# Nanobody swaps against a glycerol operon regulatory protein

The target is a glycerol operon regulatory protein from the Terrabacteria group.

Target sequence: MSNGVEAGRDGALIRSVDRAVAILDVLAVGGWKAGAEVARELGVHRSTALRLLATLERHGLVERDRRTAKYRLGGRLVQLASAVRGEADLRLAARPVCEALARTVSETVTLDVLDGDEIVPVEQALGSTSVVSVNWLGTRSPAHCAASGKVILAFGPEAIRSRFLTRPLERRTSRTIVDRAQLESQLDAALAAGYAHTTEELEVGLSAIAAPVRAPGGDVVAALDVSGPAHRFGDESLRELVARTREAADDLSRRLGYRPQARARDVPKT

Starting nanobody, numbered sequentially: QVQLQESGGGLVQAGGSLRLSCAASGNTFRIFNMGWYRQAPGKEREFVAAIFSSGRTLYADSVKGRFTISRDNAKNTVYLQMNSLKPEDTAVYYCASLSYDYWGQGTQVTVSS

The two are predicted to dock like this:
């Protein structure tokens, strides 16, 4: 067999496929983008970008807002992600836990993972008090302003935490922590407390609590997040929300096969 | 996986000092972030102090200025120096690995008035 097989494997890219993937990367930064903006970022004609976007939309990989004609990543990507072996097991275990917690606390519950510098919800359950049906699935949020991001950074590998802290920290609100030393202090506090709590750091009016979800080896691979209007996260409600969220995260960890070495009846609290 | 063994507890008069030790064995790269917690009879377990892989420390308000956490990496041992002890410090003290949720068996500290 000649090098023709190897050249076929290492040689030319199929341009339309390469461009379609590039569109997904452009949209992965979050938010809604106009077709002209996508064309500019790809360096292609507008008609070429619109044809690619239409194809991706047909397959659910891109979502188009009919009112504004803008585009973002589509929900099919979340379904495809669940077929990745480790994540599929995580999603299957998480769904009943998220649903039960959402019923108990009446707030939105997500299972969040870290992808690069961003938090991505991969499961969601809505609470009965959710006034707006927000679909967080597959949205991307900067890790430093999300409770789940703080948990994963605090409990995760030191290399990932250190690398993240060398990058500029995006300001989302006046309350977003953009000072490196202050963020490190908050991550230390999350480690000591066993959870993270954010108030209006991602969006004005939004509060969240998150707790770590562990794989069988004890590594934190995800965070269970409870989010809702900040006014419902007051002192008395907060204590109950923290307890329920940590209990559910422990339950999910056990379902994933995590076995603590010595079962601690009195888990650390703030 | 990881074994945590506390020592150094005991009975001491108010105003006195004790030094607690927590020796780790097993998979020692999992002990980079360590803490001390305590539980008095009839009360919930509470945070006392932590030392992080960076060398930074964190203290509960109730012990700031009186307690000092430190580490000897060569011995895989974390220490809690407790000075100016008060009867309110009476509790079982637990050493923990924060990142991996490992706990020691606890050591009793009793401060008499």
């Amino acid at each position: 067999m000649s090098n023709g097989v190897e050249a076929g494997r290492d040689g030319a890219l199929i341009r339309s496929v390469d461009r379609a993937v590039a569109i997904l990367d452009v949209l992965a930064v979050g938010g809604w983008k106009a077709g002209a903006e996508v064309a500019r970022e790809l360096g292609v004609h507008r008609s070429t970008a619109l044809r690619l976007l239409a194809t991706l939309e047909r397959h659910g990989l891109v979502e188009r807002d009919r009112r504004t004609a803008k585009y973002r990543l589509g929900g099919r990507l979340v379904q495809l992600a669940s077929a990745v072996r480790g994540e599929a097991d995580l999603r299957l275990a998480a769904r009943p836990v998220c649903e039960a917690l959402a019923r108990t606390v009446s707030e939105t519950v997500t299972l969040d993972v870290l992808d690069g510098d961003e938090i991505v919800p991969v499961e969601q359950a809505l609470g009965s008090t959710s006034v707006v049906s927000v679909n967080w699935l597959g949205t991307r949020s900067p890790a430093h302003c999300a409770a789940s991001g703080k948990v994963i950074l605090a409990f995760g590998p030191e290399a990932i935490r250190s690398r993240f802290l060398t990058r500029p920290l995006e300001r989302r609100t006046s309350r977003t922590i953009v000072d490196r030393a202050q963020l490190e202090s908050q991550l230390d506090a999350a480690l000591a407390a066993g959870y993270a709590h954010t108030t209006e750091e991602l969006e004005v009016g939004l509060s969240a609590i998150a707790a770590p979800v562990r794989a069988p080896g004890g590594d934190v691979v995800a965070a269970l997040d409870v989010s809702g209007p900040a006014h419902r996260f007051g002192d008395e409600s907060l204590r109950e929300l923290v307890a329920r969220t940590r209990e559910a995260a422990d339950d999910l960890s056990r379902r994933l096969g995590y076995r603590p070495q010595a079962r601690a009846r009195d888990v650390p609290k703030t | 996986q990881v074994q945590l063994q506390e020592s150094g507890g005991g009975l001491v008069q108010a105003g006195g000092s004790l030094r607690l030790s927590c020796a780790a064995s097993g998979n020692t790269f999992r002990i980079f972030n360590m803490g001390w917690y305590r539980q008095a009879p009839g009360k919930e377990r509470e945070f006392v102090a932590a030392i992080f892989s960076s060398g930074r420390t964190l203290y509960a308000d109730s012990v700031k200025g009186r307690f000092t956490i430190s580490r000897d990496n060569a011995k895989n041992t974390v220490y809690l120096q407790m000075n100016s002890l008060k009867p309110e410090d009476t509790a079982v003290y637990y050493c923990a690995s924060l990142s991996y949720d490992y706990w020691g068996q606890g050591t009793q500290v009793t401060v008499s008035s």

All structures, gains, losses and ties here come from computation, not measurement.

## Ser53 to Asp, Leu98 to Met, Tyr102 to Ile

In the starting binder, our template, Ser53 hydrogen-bonds to target Glu158, Leu98 rests on target Leu191, and Tyr102 lies against target Gln261. The variant ranks worse. The pose shifts: Met98 adds contacts, but Ile102 only grazes the target, and Asp53 brings negative charge near Glu158. That repulsion may contribute.

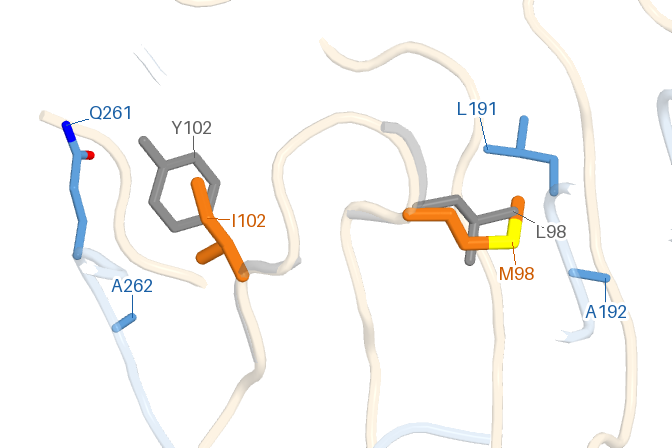
Leu98 to Met and Tyr102 to Ile near Leu191, Ala192 and Gln261, with old side chains gray (overlaid on the new pose), new ones orange and target residues blue. These views use one predicted model apiece and draw its polar contacts as dashes; the description keeps to bonds found in a majority of the models.

## Ser99 to Thr

Binder Ser99 makes a backbone hydrogen bond to target Arg214. The swap is a predicted gain and enters the template. Threonine keeps that bond and also meets target Phe155, probably because its extra methyl group can reach the ring.

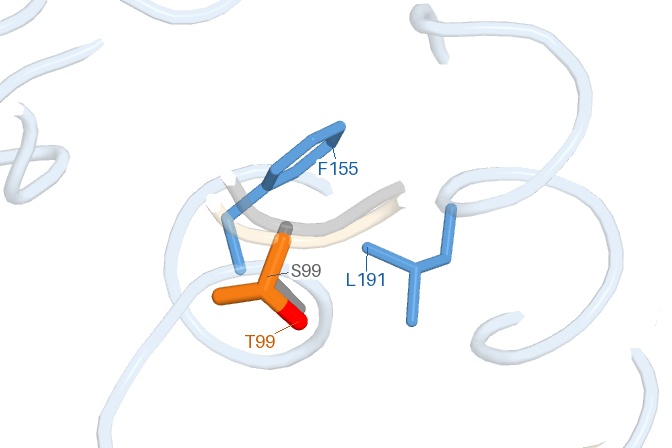
Ser99 to Thr beside target Phe155 and Leu191.

## Tyr100 to His, Asp101 to Gly

Binder Tyr100 lies on target Gly218 and Asp219, hydrogen-bonding to the latter, while Asp101 brushes target Arg214 and Tyr258. This variant is predicted to bind far more weakly. Both new residues form backbone bonds to Tyr258, but the pose moves and binder Val2 and Arg30 lose hydrogen bonds, which may outweigh the additions.

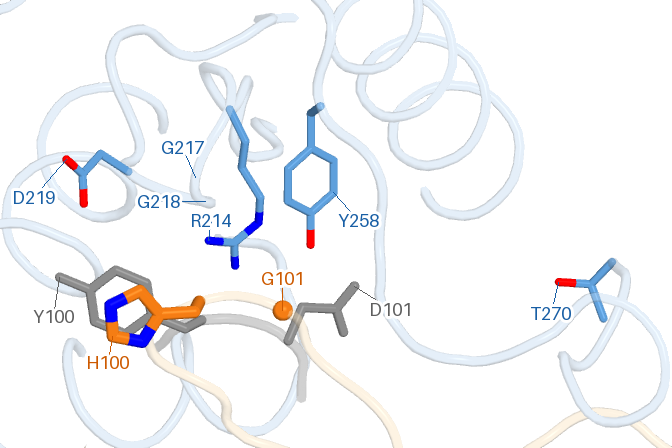
Tyr100 to His and Asp101 to Gly near target Arg214, Asp219 and Tyr258.

## Phe32 to Lys, Asp101 to Gly

Binder Phe32 has no steady target contact, and Asp101 only a marginal one. The pair ranks better and joins the template. Lys32 makes no steady contact either, but Gly101 and Tyr100 gain backbone bonds to target Tyr258, and Leu98 gains one to target Arg214. Tyr100 loses its bond to target Asp219. Glycine's flexibility may let the CDR3 loop settle, though Lys32 could share the credit.

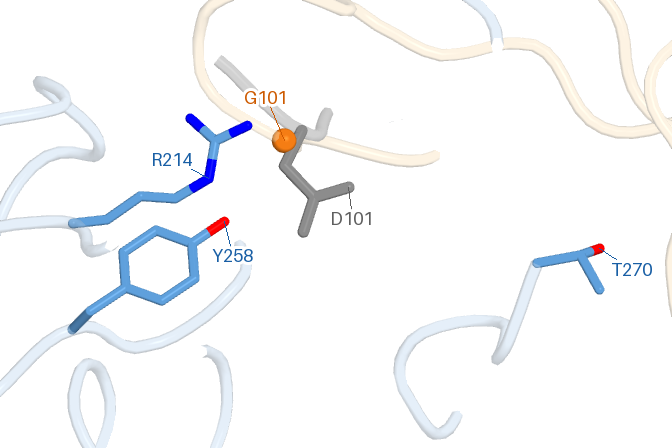
Asp101 to Gly near target Arg214, Tyr258 and Thr270.

## Arg30 to Gln, Ile31 to Val, Tyr100 to His

Binder Arg30 hydrogen-bonds to the backbone of target Gly217, Ile31 has no steady partner, and Tyr100 rests on target Gly218, with backbone bonds to Arg214 and Tyr258. The ranking is essentially unchanged, so the template stays. Gln30 and Val31 lack steady contacts, while His100 bonds to target Asp219, perhaps offsetting the lost bonds to Gly217 and Arg214.

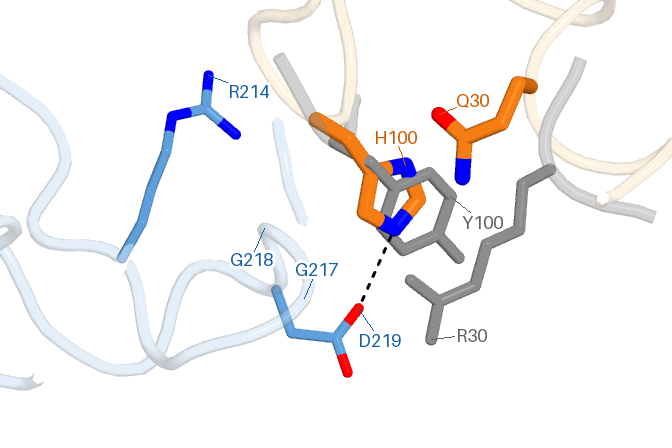
Tyr100 to His and Arg30 to Gln beside target Gly217, Gly218 and Asp219.

## Tyr100 to His

Binder Tyr100, on target Gly218, now changes alone. The result is a predicted tie, and tyrosine stays. His100 covers Gly218 and bonds to target Asp219, which also forms a salt bridge with binder Arg30. Either polar ring seems acceptable.

This variant differs from the much lower-ranked His100/Gly101 design only by having Lys32. Position 32 therefore matters in that setting, although its contacts cannot say why.

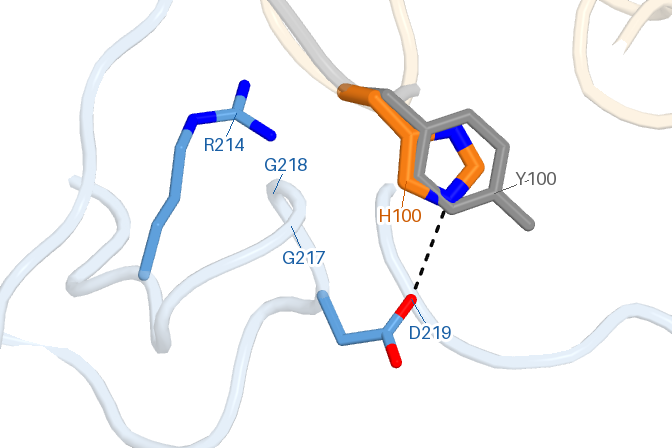
Tyr100 to His beside target Gly218 and Asp219.

## Arg56 to His

Binder Arg56 forms salt bridges with target Glu184 and Asp188, despite the nearby positive charge of target Arg161. The swap gives a predicted loss. His56 manages only a hydrogen bond to Asp188. Shorter and mostly neutral, it probably cannot serve both acids.

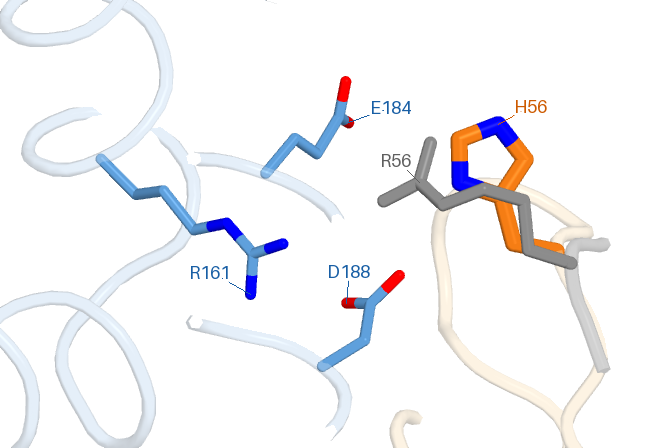
Arg56 to His among target Arg161, Glu184 and Asp188.

## Phe29 to Ser, Arg30 to Gln, Ile31 to Val

Of these binder residues, only Arg30 has a steady contact, with target Gly217. The variant is predicted to bind more tightly and becomes the template. Gln30 just skims Gly217, the other two remain without steady partners, and binder Thr99 regains its contact with target Phe155. The earlier tie involving Gln30 and Val31 hints at an indirect effect of Ser29, but that swap is never tested alone.

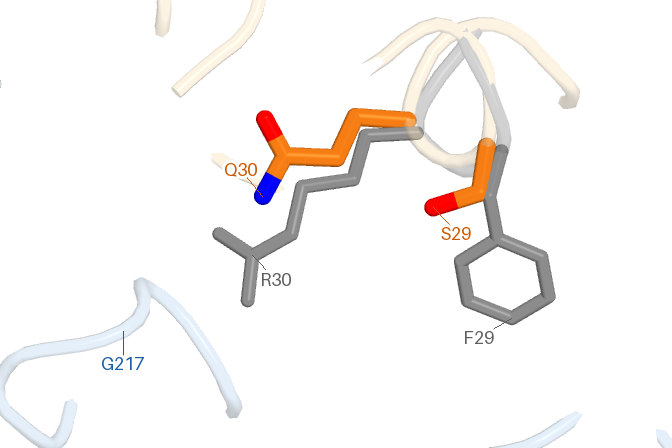
Arg30 to Gln and Phe29 to Ser with target Gly217, the old binder overlaid on the new pose.

## Phe52 to Tyr, Leu58 to Ile

Binder Phe52 sits on target Asp188 and Leu191, while Leu58 grazes target Asp188, Ala189 and Ala192. A large predicted loss follows. Tyr52 keeps the packing and even bonds to the Asp188 backbone, and Ile58 stays peripheral. The contacts do not explain the drop, a reminder that an extra hydrogen bond need not help.

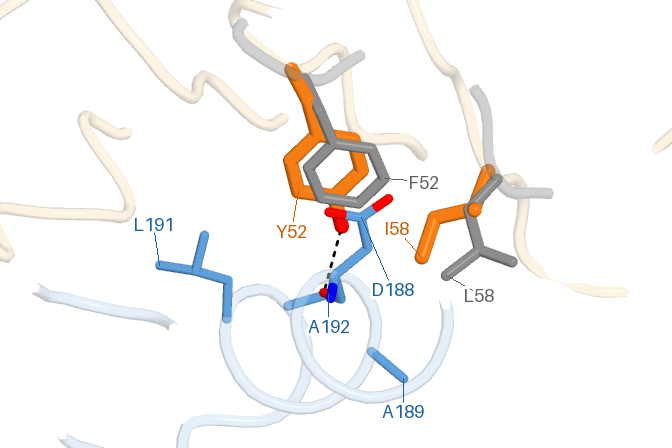
Phe52 to Tyr and Leu58 to Ile near target Asp188, Leu191 and Ala192.

## Phe52 to Met, Ser53 to Tyr, Arg56 to Lys

These binder residues touch target Leu191, Glu158 and the Glu184/Asp188 pair, respectively. The variant ranks worse. Met52 preserves the packing, but Tyr53 loses Glu158. Lys56 keeps the Asp188 bridge and bonds to target Ser185, yet gives up Glu184. The lost polar contacts are plausible causes.

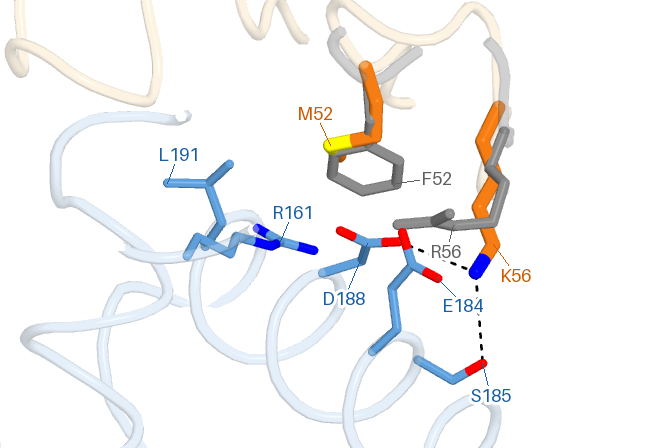
Arg56 to Lys and Phe52 to Met near target Glu184, Ser185, Asp188 and Leu191.

## Lys32 to Phe, Gly101 to Asp

Binder Lys32 has no steady partner, and Gly101 lightly touches target Arg214, Tyr258 and Pro260. Restoring the original residues ranks far worse. Binder Tyr100 recovers its bond to target Asp219, but Leu98 loses its bond to Arg214 and Tyr102 leaves Pro260. This supports the idea that the Lys32/Gly101 pair helps seat CDR3.

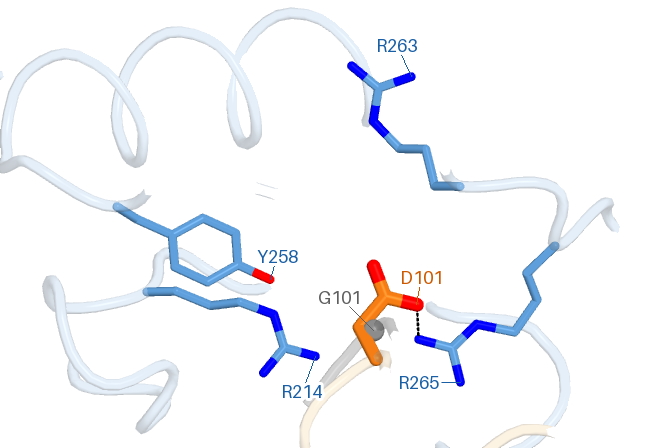
Gly101 to Asp near target Arg214, Tyr258 and Arg263.

## Leu98 to Ser, Thr99 to Leu, Tyr102 to Thr

Binder Leu98 contacts target Leu191, Thr99 meets target Phe155, and Tyr102 lies on target Tyr258 and Pro260. The predicted loss is large. No reliable pose emerges, so new contacts are unknown. Shrinking two packing residues while enlarging a third may disrupt the loop's fit.

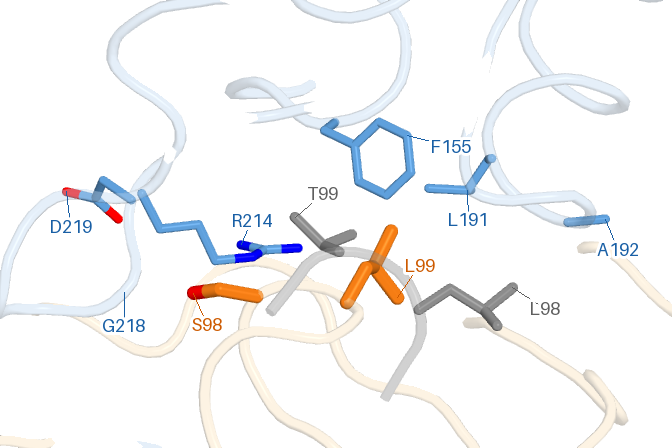
Thr99 to Leu and Leu98 to Ser with target Phe155, Leu191 and Arg214.

## Arg56 to Pro, Tyr102 to Val

Binder Arg56 bridges target Glu184 and Asp188, and Tyr102 covers target Tyr258 and Pro260. This pair ranks far worse, and its placement is uncertain. Proline removes the charge and restricts the backbone, while valine offers less surface. Either could be responsible.

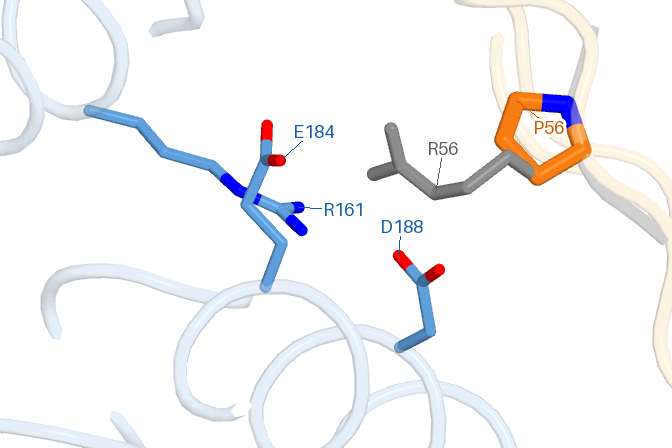
Arg56 to Pro near target Glu184 and Asp188, the variant overlaid on the earlier pose.

## Asn33 to Ser, Phe52 to Thr, Tyr102 to Met

Binder Asn33 and Phe52 share target Leu191, while Tyr102 rests on target Tyr258 and Pro260. Binding is predicted to be much weaker. Ser33 still reaches Leu191, but Thr52 does not, and Met102 moves to target Gln261. Losing two aromatic surfaces probably costs packing.

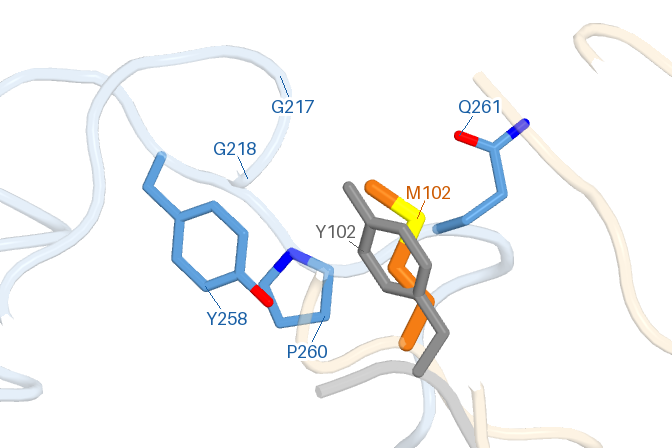
Tyr102 to Met near target Tyr258, Pro260 and Gln261.

## Arg56 to Pro, Leu58 to Phe, Tyr102 to Asn

Binder Arg56 pairs with the target's two acids, Leu58 skims the same helix, and Tyr102 contacts target Tyr258 and Pro260. The variant ranks far below the template. Again no dependable pose appears. Losing Arg56 and Tyr102 together could suffice, leaving the effect of Phe58 unknown.

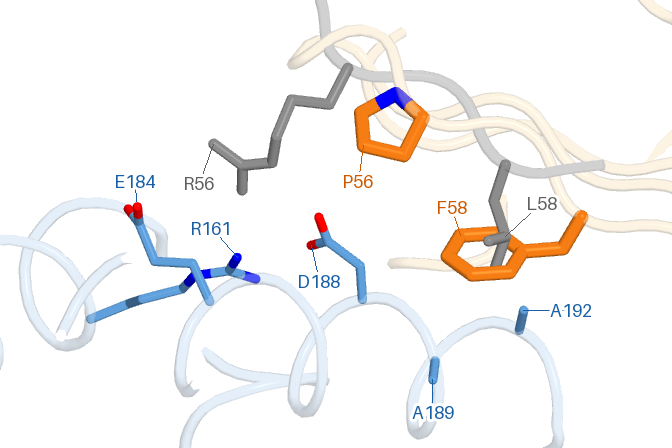
Leu58 to Phe and Arg56 to Pro with target Glu184, Asp188 and Ala192.

## Tyr100 to Leu

Binder Tyr100 lies on target Gly218 and makes a backbone bond to target Tyr258. Leucine is predicted to bind more weakly. It retains both contacts and adds a backbone bond to target Arg214, but binder Thr99 loses target Phe155. Since histidine is tolerated, a flat, polar ring may suit this spot better than a branched chain.

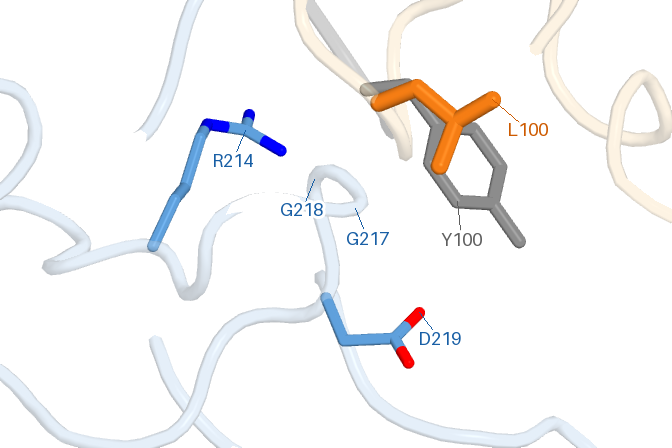
Tyr100 to Leu beside target Arg214, Gly218 and Asp219.

## Phe52 to Trp, Tyr100 to Asn

Binder Phe52 packs against target Asp188 and Leu191, and Tyr100 against target Gly218. Together the swaps bring a large predicted loss. Trp52 adds a bond to Asp188, but Asn100 leaves Gly218 and the pose shifts, parting binder Ser53 from Glu158 and Thr99 from Phe155. Extra bulk at 52, the missing ring at 100, or both may be the cause.

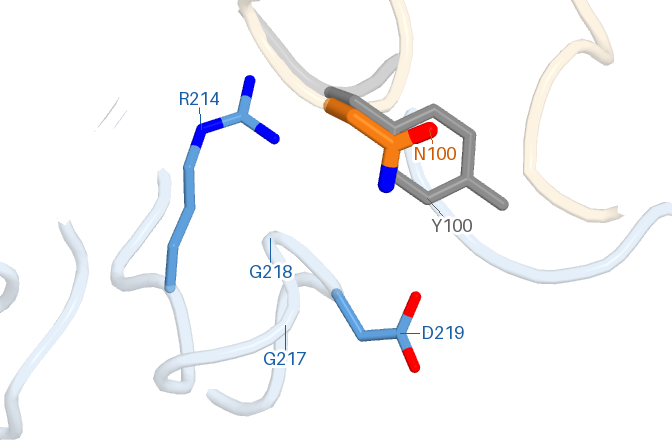
Tyr100 to Asn near target Arg214, Gly218 and Asp219.

## The resulting design

The best design carries Ser29, Gln30, Val31, Lys32, Thr99 and Gly101. It ranks far better than the start, with a confidently predicted interface.

Final sequence: QVQLQESGGGLVQAGGSLRLSCAASGNTSQVKNMGWYRQAPGKEREFVAAIFSSGRTLYADSVKGRFTISRDNAKNTVYLQMNSLKPEDTAVYYCASLTYGYWGQGTQVTVSS

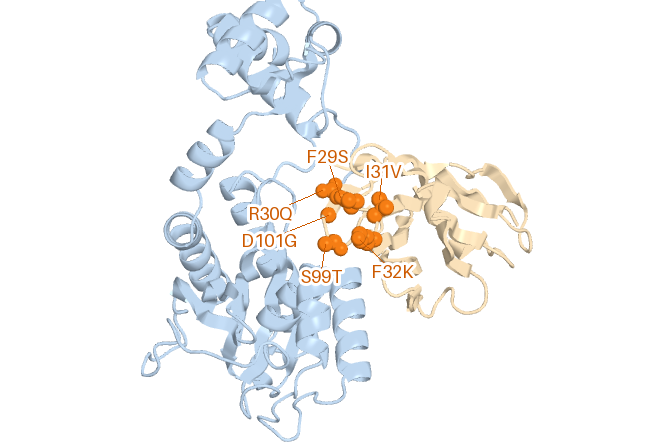
The final complex, with the target pale blue, the binder pale orange and changed side chains as orange spheres.

## What this target wants

Along the target's 184–192 helix, the predictions favor binder Arg56 for its two salt bridges, with Asn33, Phe52 and Leu98 around Leu191. Framework Tyr37 and Phe47 meet target Ala192, and the small, neutral Ser53 bonds to target Glu158.

In CDR3, they favor Thr99 against target Phe155, tyrosine or histidine at 100 over target Gly218, and backbone bonds to target Arg214 and Tyr258. Binder Tyr102 covers Tyr258 and Pro260, while framework Arg45, Tyr94 and Trp103 gather around target Pro268. Gly101 with Lys32 is preferred, as is the Ser29/Gln30/Val31 group, despite little direct contact from CDR1 positions 29–32.

The predictions argue against histidine at 56 and leucine at 100. They also discourage an acid facing Glu158, proline at 56, and replacing Phe52 or Tyr102, though those warnings rest on combined swaps.